Q: The target is the flavoprotein alpha-component of a bacterial sulfite reductase (NADPH), or one domain of it. The binder is a single small protein of 84 residues. What part of the target does it cover?
Target sequence: MAKIEILVGTTQGGTEYVADDMAAELDKLGHETQIHLAPNLSELDPKSLWMIVSSTHGAGDLPDNIAPFYQQLIATNDDLTELKYALCAIGDSSYDTFCQGPEKIISRLDQLGAVSFVNKIQIDVQMDPVPEDAALAWLAQWQSSITPTN
Starting binder sequence: SKKKRKKIQTVYNYFRAALAKAFGPKPKGLKFVIENPEKVFELFKEFLEGKVPSEEREEMNKLIKEIFKELLEKGKLEELFKVD

Predicted complex (target, then binder):
């Protein structure tokens, strides 16, 4: 059993459904998940796996619900060298800024010492109008690599 | 219900994909939708053929019209074009 913090960035709620489906699958596999629609850095376990599930807003920006969390990351000097993360980005390839929003979070996590657990996925809703399917297939590729945290 | 809200999001994704194929970026598509709703519904219907089973297509075509009507009444049609 591992604890997985799921950090959601969504403008209209669609990305939350993707996170919901992945959380349900992880729960079936015996892991503890917590979905954060308003992540607060001080409430997250820096020794866990953070799964970031986020879309992009406007011209490469983060959705409003997760932008305050990014400001916390910019302001902190926390040591995140024991943190591992996975990125599931949801985007639309008709925009020049395809999936760029959550990269801001990733860049800052890397600066604080965190490392990627698996290769990121970038889901294009023009190709995958049901992004939950692509996200679950991605999760299936690496879920067996999750190691217990207690 | 969450199942219904999830279905609505799927309709949004297909709708935006149909308009992007026809018109490109959102601002151009929004003006066309405002001025030509019946043409837009036909574009959506044609886009779904071959991508979605016929029973589900019928439900989706009905749902987009209901969504359009609600958003129009609320003055929020631009929400059809917001990337999640």
């Amino acid at each position: 059993m591992a604890k997985i913090e799921i950090l959601v960035g969504t403008t209209q709620g669609g990305t939350e459904y993707v996170a919901d489906d992945m959380a349900a699958e992880l729960d079936k596999l015996g892991h503890e998940t917590q979905i954060h629609l308003a992540p607060n850095l001080s409430e997250l376990d820096p020794k866990s796996l953070w799964m970031i599930v986020s879309s992009t807003h406007g011209a490469g920006d983060l959705p409003d619900n997760i932008a305050p969390f990014y400001q916390q990351l910019i302001a902190t000097n926390d040591d995140l060298t024991e943190l591992k993360y996975a990125l599931c980005a949801i985007g639309d390839s008709s925009y020049d800024t395809f999936c760029q929003g959550p990269e801001k979070i990733i860049s800052r996590l890397d600066q604080l010492g965190a490392v990627s657990f698996v290769n990121k996925i970038q889901i294009d809703v023009q190709m995958d109008p049901v992004p939950e399917d692509a996200a679950l297939a991605w999760l299936a590729q690496w879920q067996s690599s999750i190691t217990p945290t207690n | 219900s969450k199942k219904k809200r999830k279905k609505i999001q799927t309709v949004y994704n297909y709708f935006r994909a149909a308009l992007a194929k026809a018109f490109g970026p959102k601002p151009k598509g929004l003006k066309f939708v405002i001025e030509n709703p019946e043409k837009v519904f036909e574009l959506f219907k044609e886009f779904l053929e071959g991508k979605v089973p016929s029973e589900e297509r019928e439900e989706m075509n009905k749902l987009i019209k209901e969504i359009f009507k609600e958003l129009l009444e609320k003055g929020k049609l631009e929400e059809l074009f917001k990337v999640d």

A: It covers a glycine-rich loop, target Thr10 to Thr15, and the surfaces around it: Tyr17 and Asp20 on one side, Asp92 to Tyr95 on another, and Val125 to Glu132 alongside. The binder's first helix lies across much of this, and its C-terminal tail reaches the loop, where Asp84 forms hydrogen bonds. Everything here, shapes and binding outcomes alike, is estimated by computation; nothing has been measured.

Q: Start with Gln9Phe. Gln9 sits on the first helix, against target Gly14 and Tyr17. Does Gln9Phe weaken or strengthen binding to the target?

A: It strengthens it, by prediction, and Phe9 joins the baseline. The new side chain still meets Gly14 and Tyr17 and now reaches target Gln12 and Gly13 too. A likely reason is that an aromatic ring offers more nonpolar surface than an amide, and Tyr17 is aromatic itself.

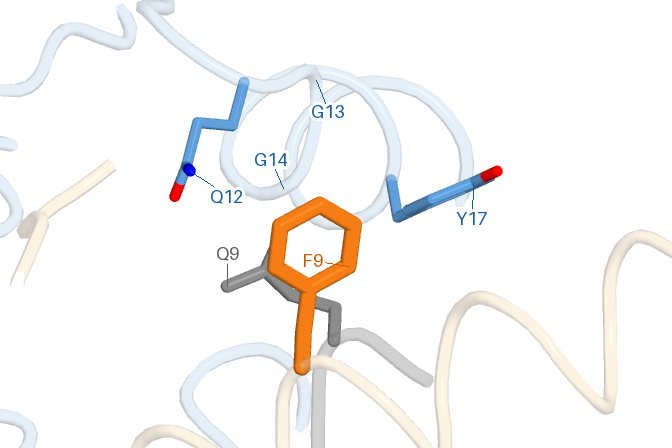
Gln9Phe, with the old side chain in gray, the new one in orange and target residues Gln12, Gly13, Gly14 and Tyr17 in blue. Dashes in these pictures mark polar contacts in a single prediction; a bond that most other predictions lack is treated as absent in the text.

Q: Next come three edits together: Lys26Pro, Pro27Glu and Lys82Ile. Lys26 is only near target Ser94, Pro27 rests on target Tyr95, and Lys82, in the tail, is only near target Gln12. Does the trio raise binding?

A: It does, and by a large predicted margin, so all three are carried forward. Pro26 now lies against Ser94 and Tyr95, Glu27 has no steady contact, and Ile82 sits on target Thr11 and Gln12. Swapping two charged side chains for nonpolar ones may suit these surfaces, but the edits can't be credited separately.

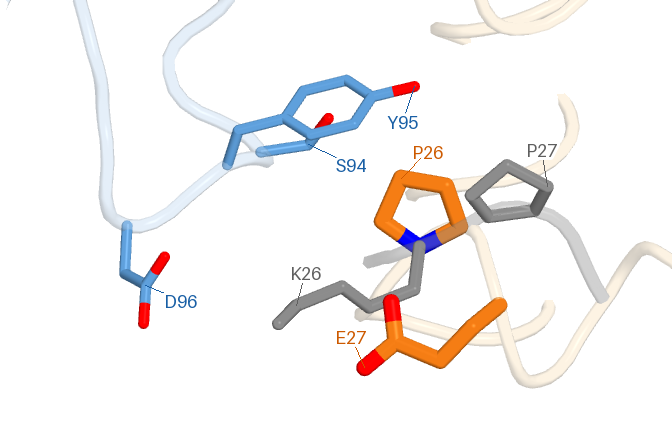
Lys26Pro and Pro27Glu beside target Ser94, Tyr95 and Asp96.

Q: I'm looking at Ile67Val with Leu71Lys, on the fourth helix. Neither old residue has a steady contact with the target. Might the pair wreck binding?

A: No, it should enhance it: the prediction is plainly better, and both edits enter the baseline. Yet Val67 and Lys71 don't steadily touch the target either, so the contacts don't explain the gain.

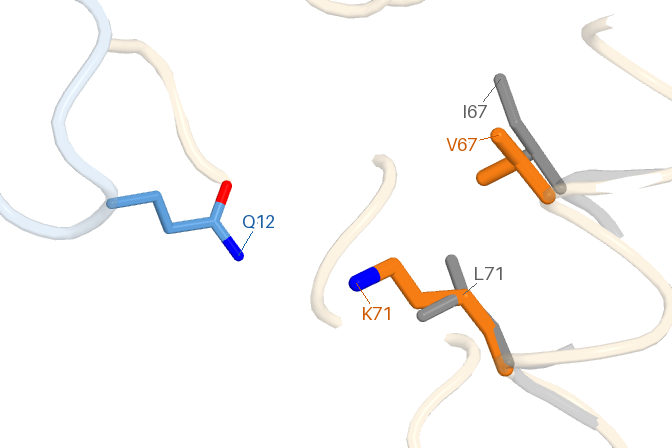
Ile67Val and Leu71Lys, with target Gln12 shown.

Q: Now the tail: Val83Glu with Asp84Glu. Val83 rests on target Gly91, Asp92 and Tyr95. Asp84's side chain hydrogen-bonds to target Thr10, Thr15 and Ser55, and to the backbone of residues 11 to 15. What is the expected outcome relative to the baseline?

A: Likely impaired, so the baseline stays as it is. Glu84 keeps many of the hydrogen bonds, but Glu83 gives up Gly91 and Asp92 for target Thr56. One possible reason is that a negative charge at 83 is unwelcome near Asp92; the longer side chain at 84 could also contribute.

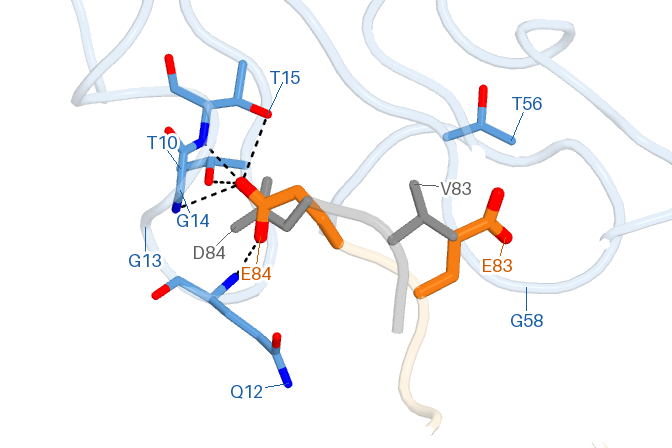
Val83Glu and Asp84Glu near target residues including Thr10, Thr15 and Thr56.

Q: Tyr12Met is a single edit on the first helix, where Tyr12 just grazes target Gln12. Does it weaken or strengthen binding?

A: Neither; the prediction is steady, and the baseline keeps Tyr12. Met12 grazes Gln12 in the same way, so a small effect is unsurprising.

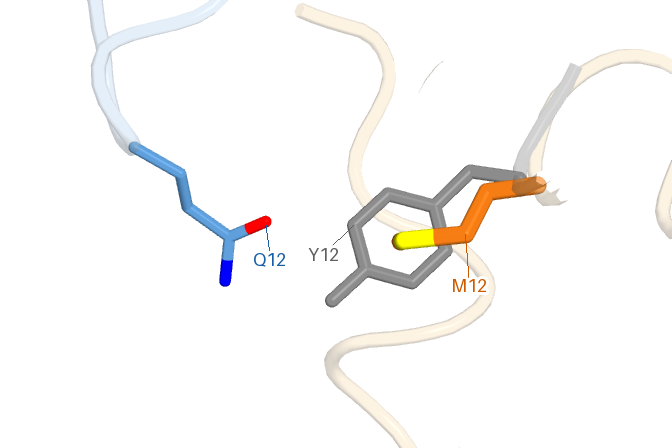
Tyr12Met beside target Gln12.

Q: Consider Ala17Gln, Glu79Pro and Asp84Gly together. Ala17 is close to target Gln126 and Glu79 to target Gln12, both without firm contact, while Asp84 has its hydrogen-bond network. Does this set raise binding?

A: It doesn't; it's predicted to lower it, and the set is dropped. Gln17 gains hydrogen bonds to the backbone of Val125 and Gln126, but Gly84 has only backbone bonds to the loop. Losing the acidic side chain is a plausible cause, though three edits are mixed here.

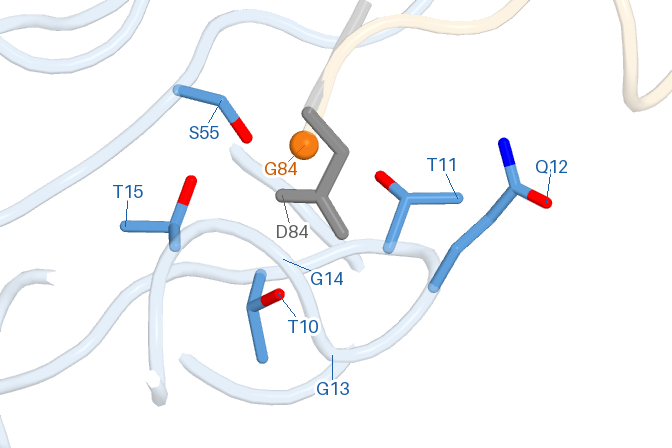
Asp84Gly at the target loop, Thr10 to Thr15, with Ser55.

Q: I'm worried that Asn13Arg with Val83Pro might wreck binding. Asn13 packs on target Val125 and Pro129 and hydrogen-bonds to Pro129's backbone; Val83 rests on Gly91, Asp92 and Tyr95. Should I be?

A: Yes, binding is predicted to be far worse, and the baseline is unchanged. Arg13 keeps the hydrogen bond and adds target Pro131, while Pro83 loses Gly91. These modest shifts don't account for so large a drop.

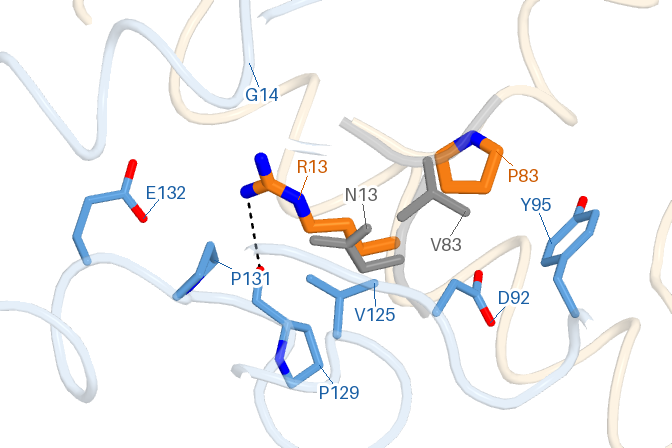
Asn13Arg and Val83Pro near target Asp92, Tyr95, Val125, Pro129 and Pro131.

Q: What about Tyr14Leu with Asp84Tyr? Tyr14 lies on target Pro129, and Asp84 holds the loop. What is the expected outcome against the baseline?

A: Likely much impaired, so neither edit is kept. Leu14 still touches Pro129. Tyr84 packs on target Gly14, Thr15, Ile90 and Pro131, but has none of the aspartate's side-chain hydrogen bonds. That loss probably matters, although the pair isn't separated.

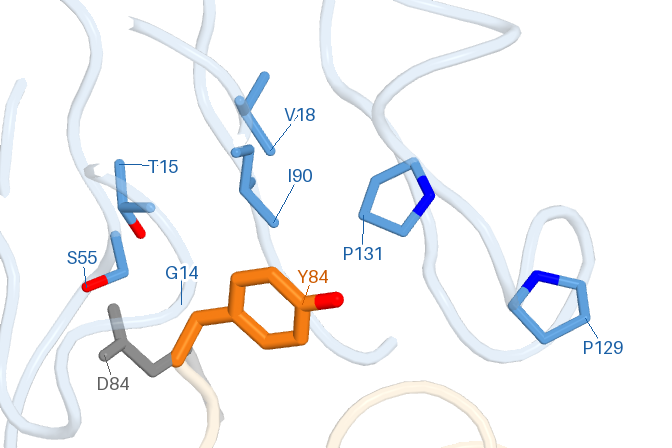
Asp84Tyr near target Gly14, Thr15, Ile90 and Pro131.

Q: Arg5Ile and Ala20Pro both fall on the first helix. Arg5 packs on target Tyr17, and Ala20 is near target Ser94 and Gln126. Do they weaken or strengthen binding?

A: They weaken it severely, by prediction, and the baseline stands. The model doesn't settle on a reliable placement, so no new contacts can be described. Proline tends to disrupt a helix, which may be the main trouble, but Arg5Ile could share the blame.

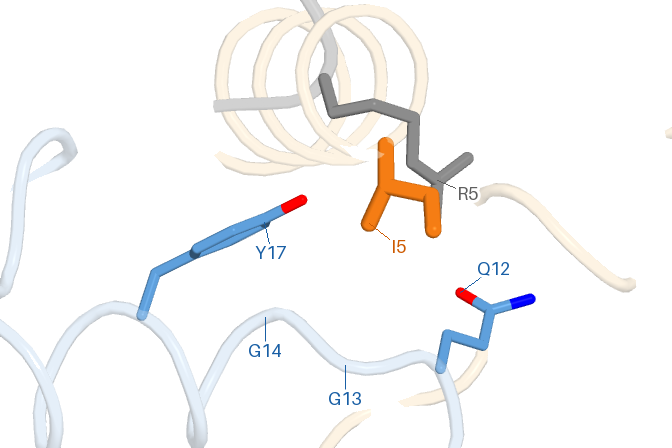
Arg5Ile laid onto the earlier design's pose, near target Gln12, Gly13, Gly14 and Tyr17.

Q: Take Ala20Arg with Asp84Gly. Ala20 is again the small residue near Ser94 and Gln126, and Asp84 the loop binder. Does this raise binding?

A: It doesn't; it lowers it greatly in the prediction, and the baseline carries on. Arg20 gains hydrogen bonds to target Ser93 and Ser94, while Gly84 is left with backbone bonds to Thr10, Thr11 and Gln12. The new contacts apparently don't make up for the missing carboxylate.

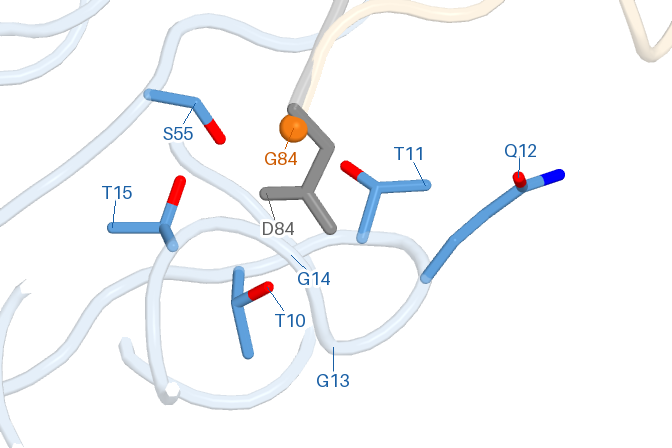
Asp84Gly, paired with Ala20Arg, at target Thr10 to Thr15 and Ser55.

Q: Arg16 forms a salt bridge with target Asp92. I'm worried Arg16Lys might wreck binding. Should I be?

A: No, it seems to leave binding about where it was, and the baseline keeps Arg16. Lys16 only brushes Asp92, Val125 and Gln126. The salt bridge therefore seems to add little to the prediction.

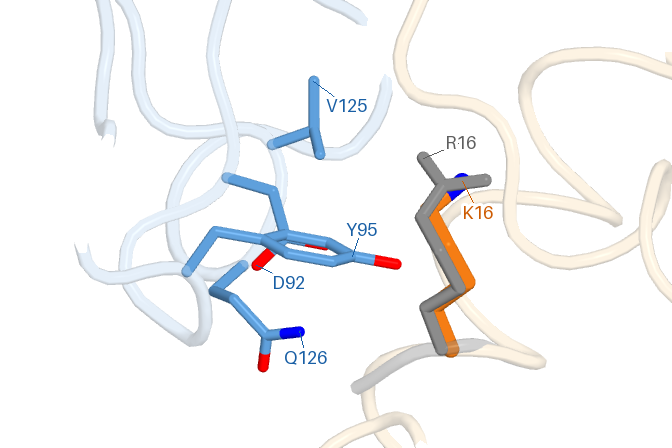
Arg16Lys near target Asp92, Tyr95, Val125 and Gln126.

Q: Asn13Tyr tests position 13 alone. Asn13 packs on Val125 and Pro129 and hydrogen-bonds to Pro129's backbone. What is the expected outcome?

A: Likely far worse than the baseline, which stays put. Tyr13 packs on Val125, Pro129 and Pro131, but the hydrogen bond is gone. Since Arg13 kept that bond and also fared badly, bulk may be the shared problem, though Arg13 came with Val83Pro.

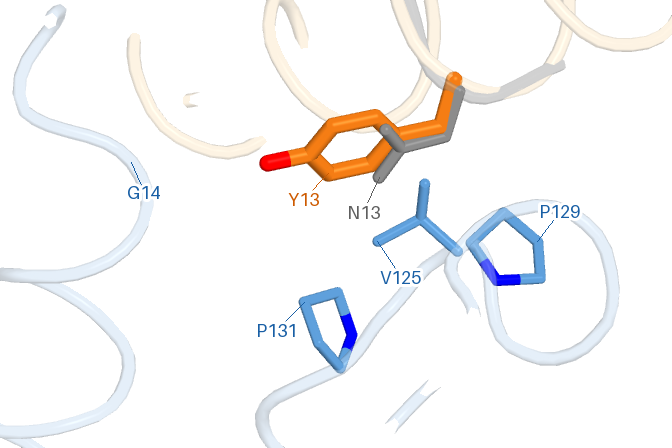
Asn13Tyr near target Gly14, Val125, Pro129 and Pro131.

Q: Arg5Tyr comes with Asp84Gln. Arg5 packs on Tyr17, and Asp84 has its network. Does the pair weaken or strengthen binding?

A: It weakens it greatly, by prediction, and is set aside. Tyr5 still packs on Tyr17. Gln84 is close to aspartate in character but uncharged, and it shows only backbone hydrogen bonds. Losing the negative charge is a reasonable suspect, not a proven one.

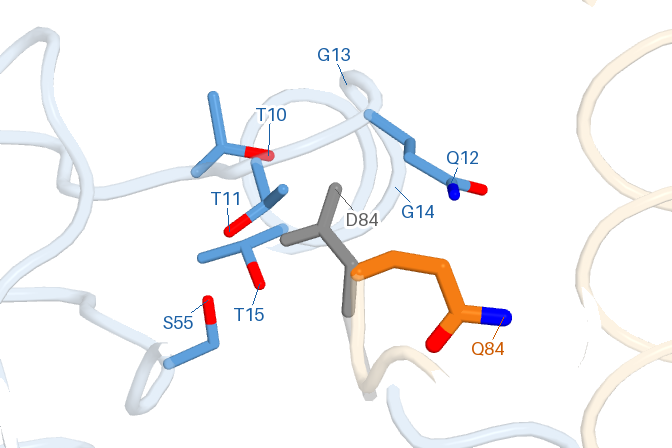
Asp84Gln at target Thr10 to Thr15 and Ser55.

Q: Thr10Lys and Tyr14Gln change two first-helix residues: binder Thr10 packs on target Val130, and Tyr14 on Pro129. Does the change raise binding?

A: It doesn't; predicted binding falls steeply, and the baseline holds. The modelled placement is too uncertain to read contacts from. Both edits put more polar side chains where the old ones met nonpolar residues, which may be why.

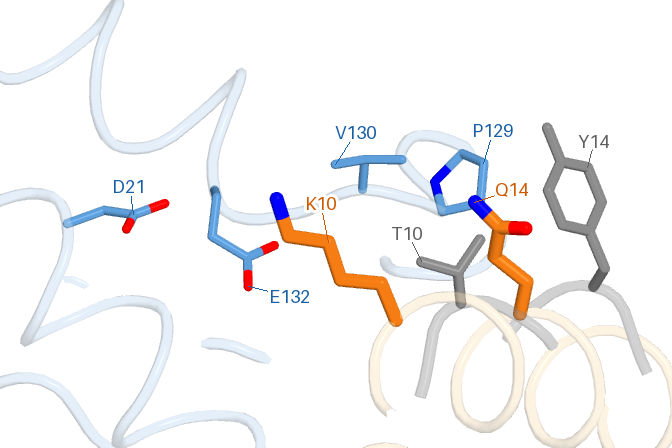
Thr10Lys and Tyr14Gln near target Asp21, Pro129, Val130 and Glu132.

Q: Phe81Tyr, Val83Ser and Asp84Leu alter the tail together. Phe81 hydrogen-bonds to Tyr95 through its backbone, Val83 rests on Gly91, Asp92 and Tyr95, and Asp84 holds the loop. Should I worry about binding?

A: Yes, it's predicted to be far worse, so the baseline remains. Tyr81 keeps its backbone bond, Ser83 touches only Gln12, and Leu84 packs on Ile90, Gly91 and Val125. A nonpolar side chain can't replace aspartate's hydrogen bonds, which probably contributes.

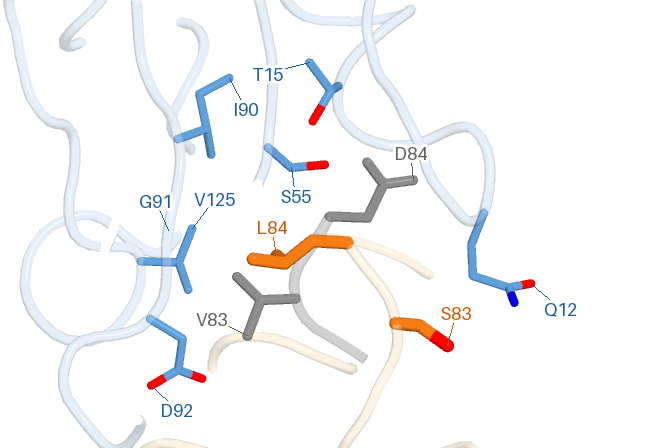
Val83Ser and Asp84Leu near target residues including Gln12, Ile90, Gly91 and Val125.

Q: Tyr14Arg with Asp84Ser: Tyr14 lies on Pro129, and Asp84 is the loop binder. What is the expected outcome relative to the baseline?

A: Likely far worse, and the baseline is untouched. Arg14 still packs on Pro129. Ser84 is small and polar but shows only backbone hydrogen bonds to Thr10, Thr11 and Gln12. Again the missing carboxylate is the likelier suspect, with Tyr14Arg not excluded.

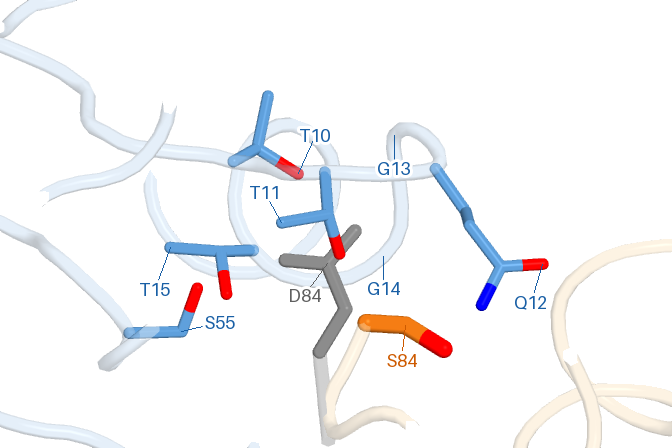
Asp84Ser at target Thr10 to Thr15 and Ser55.

Q: Tyr12Ile is paired with Ala20Thr. Tyr12 grazes target Gln12, and Ala20 is near Ser94 and Gln126. Do they weaken or strengthen binding?

A: They strengthen it, by prediction, and both join the baseline. Ile12 has no steady contact, while Thr20 packs on Gln126 and hydrogen-bonds to it. A small polar side chain may suit that spot, but Ile12's share is unknown.

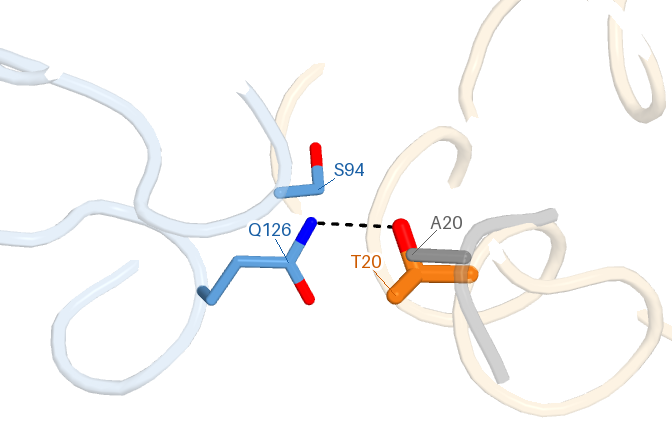
Ala20Thr near target Ser94 and Gln126.

Q: And Ala17Phe with Glu79Leu? Ala17 is near Gln126, and Glu79 near Gln12, neither firmly in contact. Does this pair raise binding?

A: It doesn't; it lowers predicted binding sharply, and the baseline stays. Phe17 packs on Gln126 and Leu79 makes a backbone hydrogen bond to Gln12, but Ile82 no longer packs on Gln12. That seems too little to explain the size of the drop.

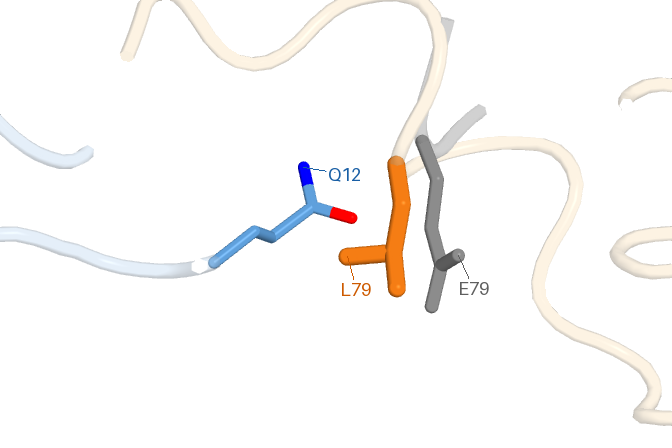
Glu79Leu near target Gln12.

Q: Which design is best overall, then?

A: The one with Tyr12Ile and Ala20Thr added to the earlier gains. It is predicted to be far better than the start, with a confidently modelled interface, though whether it really binds is unknown.
Final binder sequence: SKKKRKKIFTVINYFRAALTKAFGPPEKGLKFVIENPEKVFELFKEFLEGKVPSEEREEMNKLIKEVFKEKLEKGKLEELFIVD

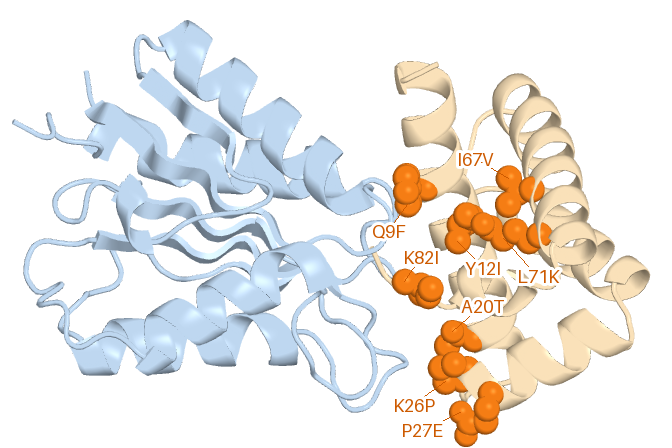
The whole final complex, with the target in pale blue, the binder in pale orange and the side chains that differ from the start as orange spheres.

Q: What does this target want from a binder?

A: The predictions favor an acidic residue at the end of the tail, where Asp84 hydrogen-bonds to the glycine-rich loop. Every design that replaced it fared worse, including the one with glutamate, but always alongside other edits. They favor an aromatic at 9 against Tyr17, and compact Asn13 beside Pro129, where tyrosine alone did great harm. Nonpolar Pro26, Ile82 and Val83 fit their surfaces, though none was tested alone. Keep Thr10 and Tyr14 on the Val130 and Pro129 side, since designs changing them did badly, again in combinations. At 20, small, polar threonine looks suitable, while proline and arginine appeared in poor designs. Position 12 tolerates change, and Arg16 can become lysine at little predicted cost. Above all, more contacts didn't reliably mean a better prediction: Tyr13 and Arg20 both gained some, in designs that fell far behind.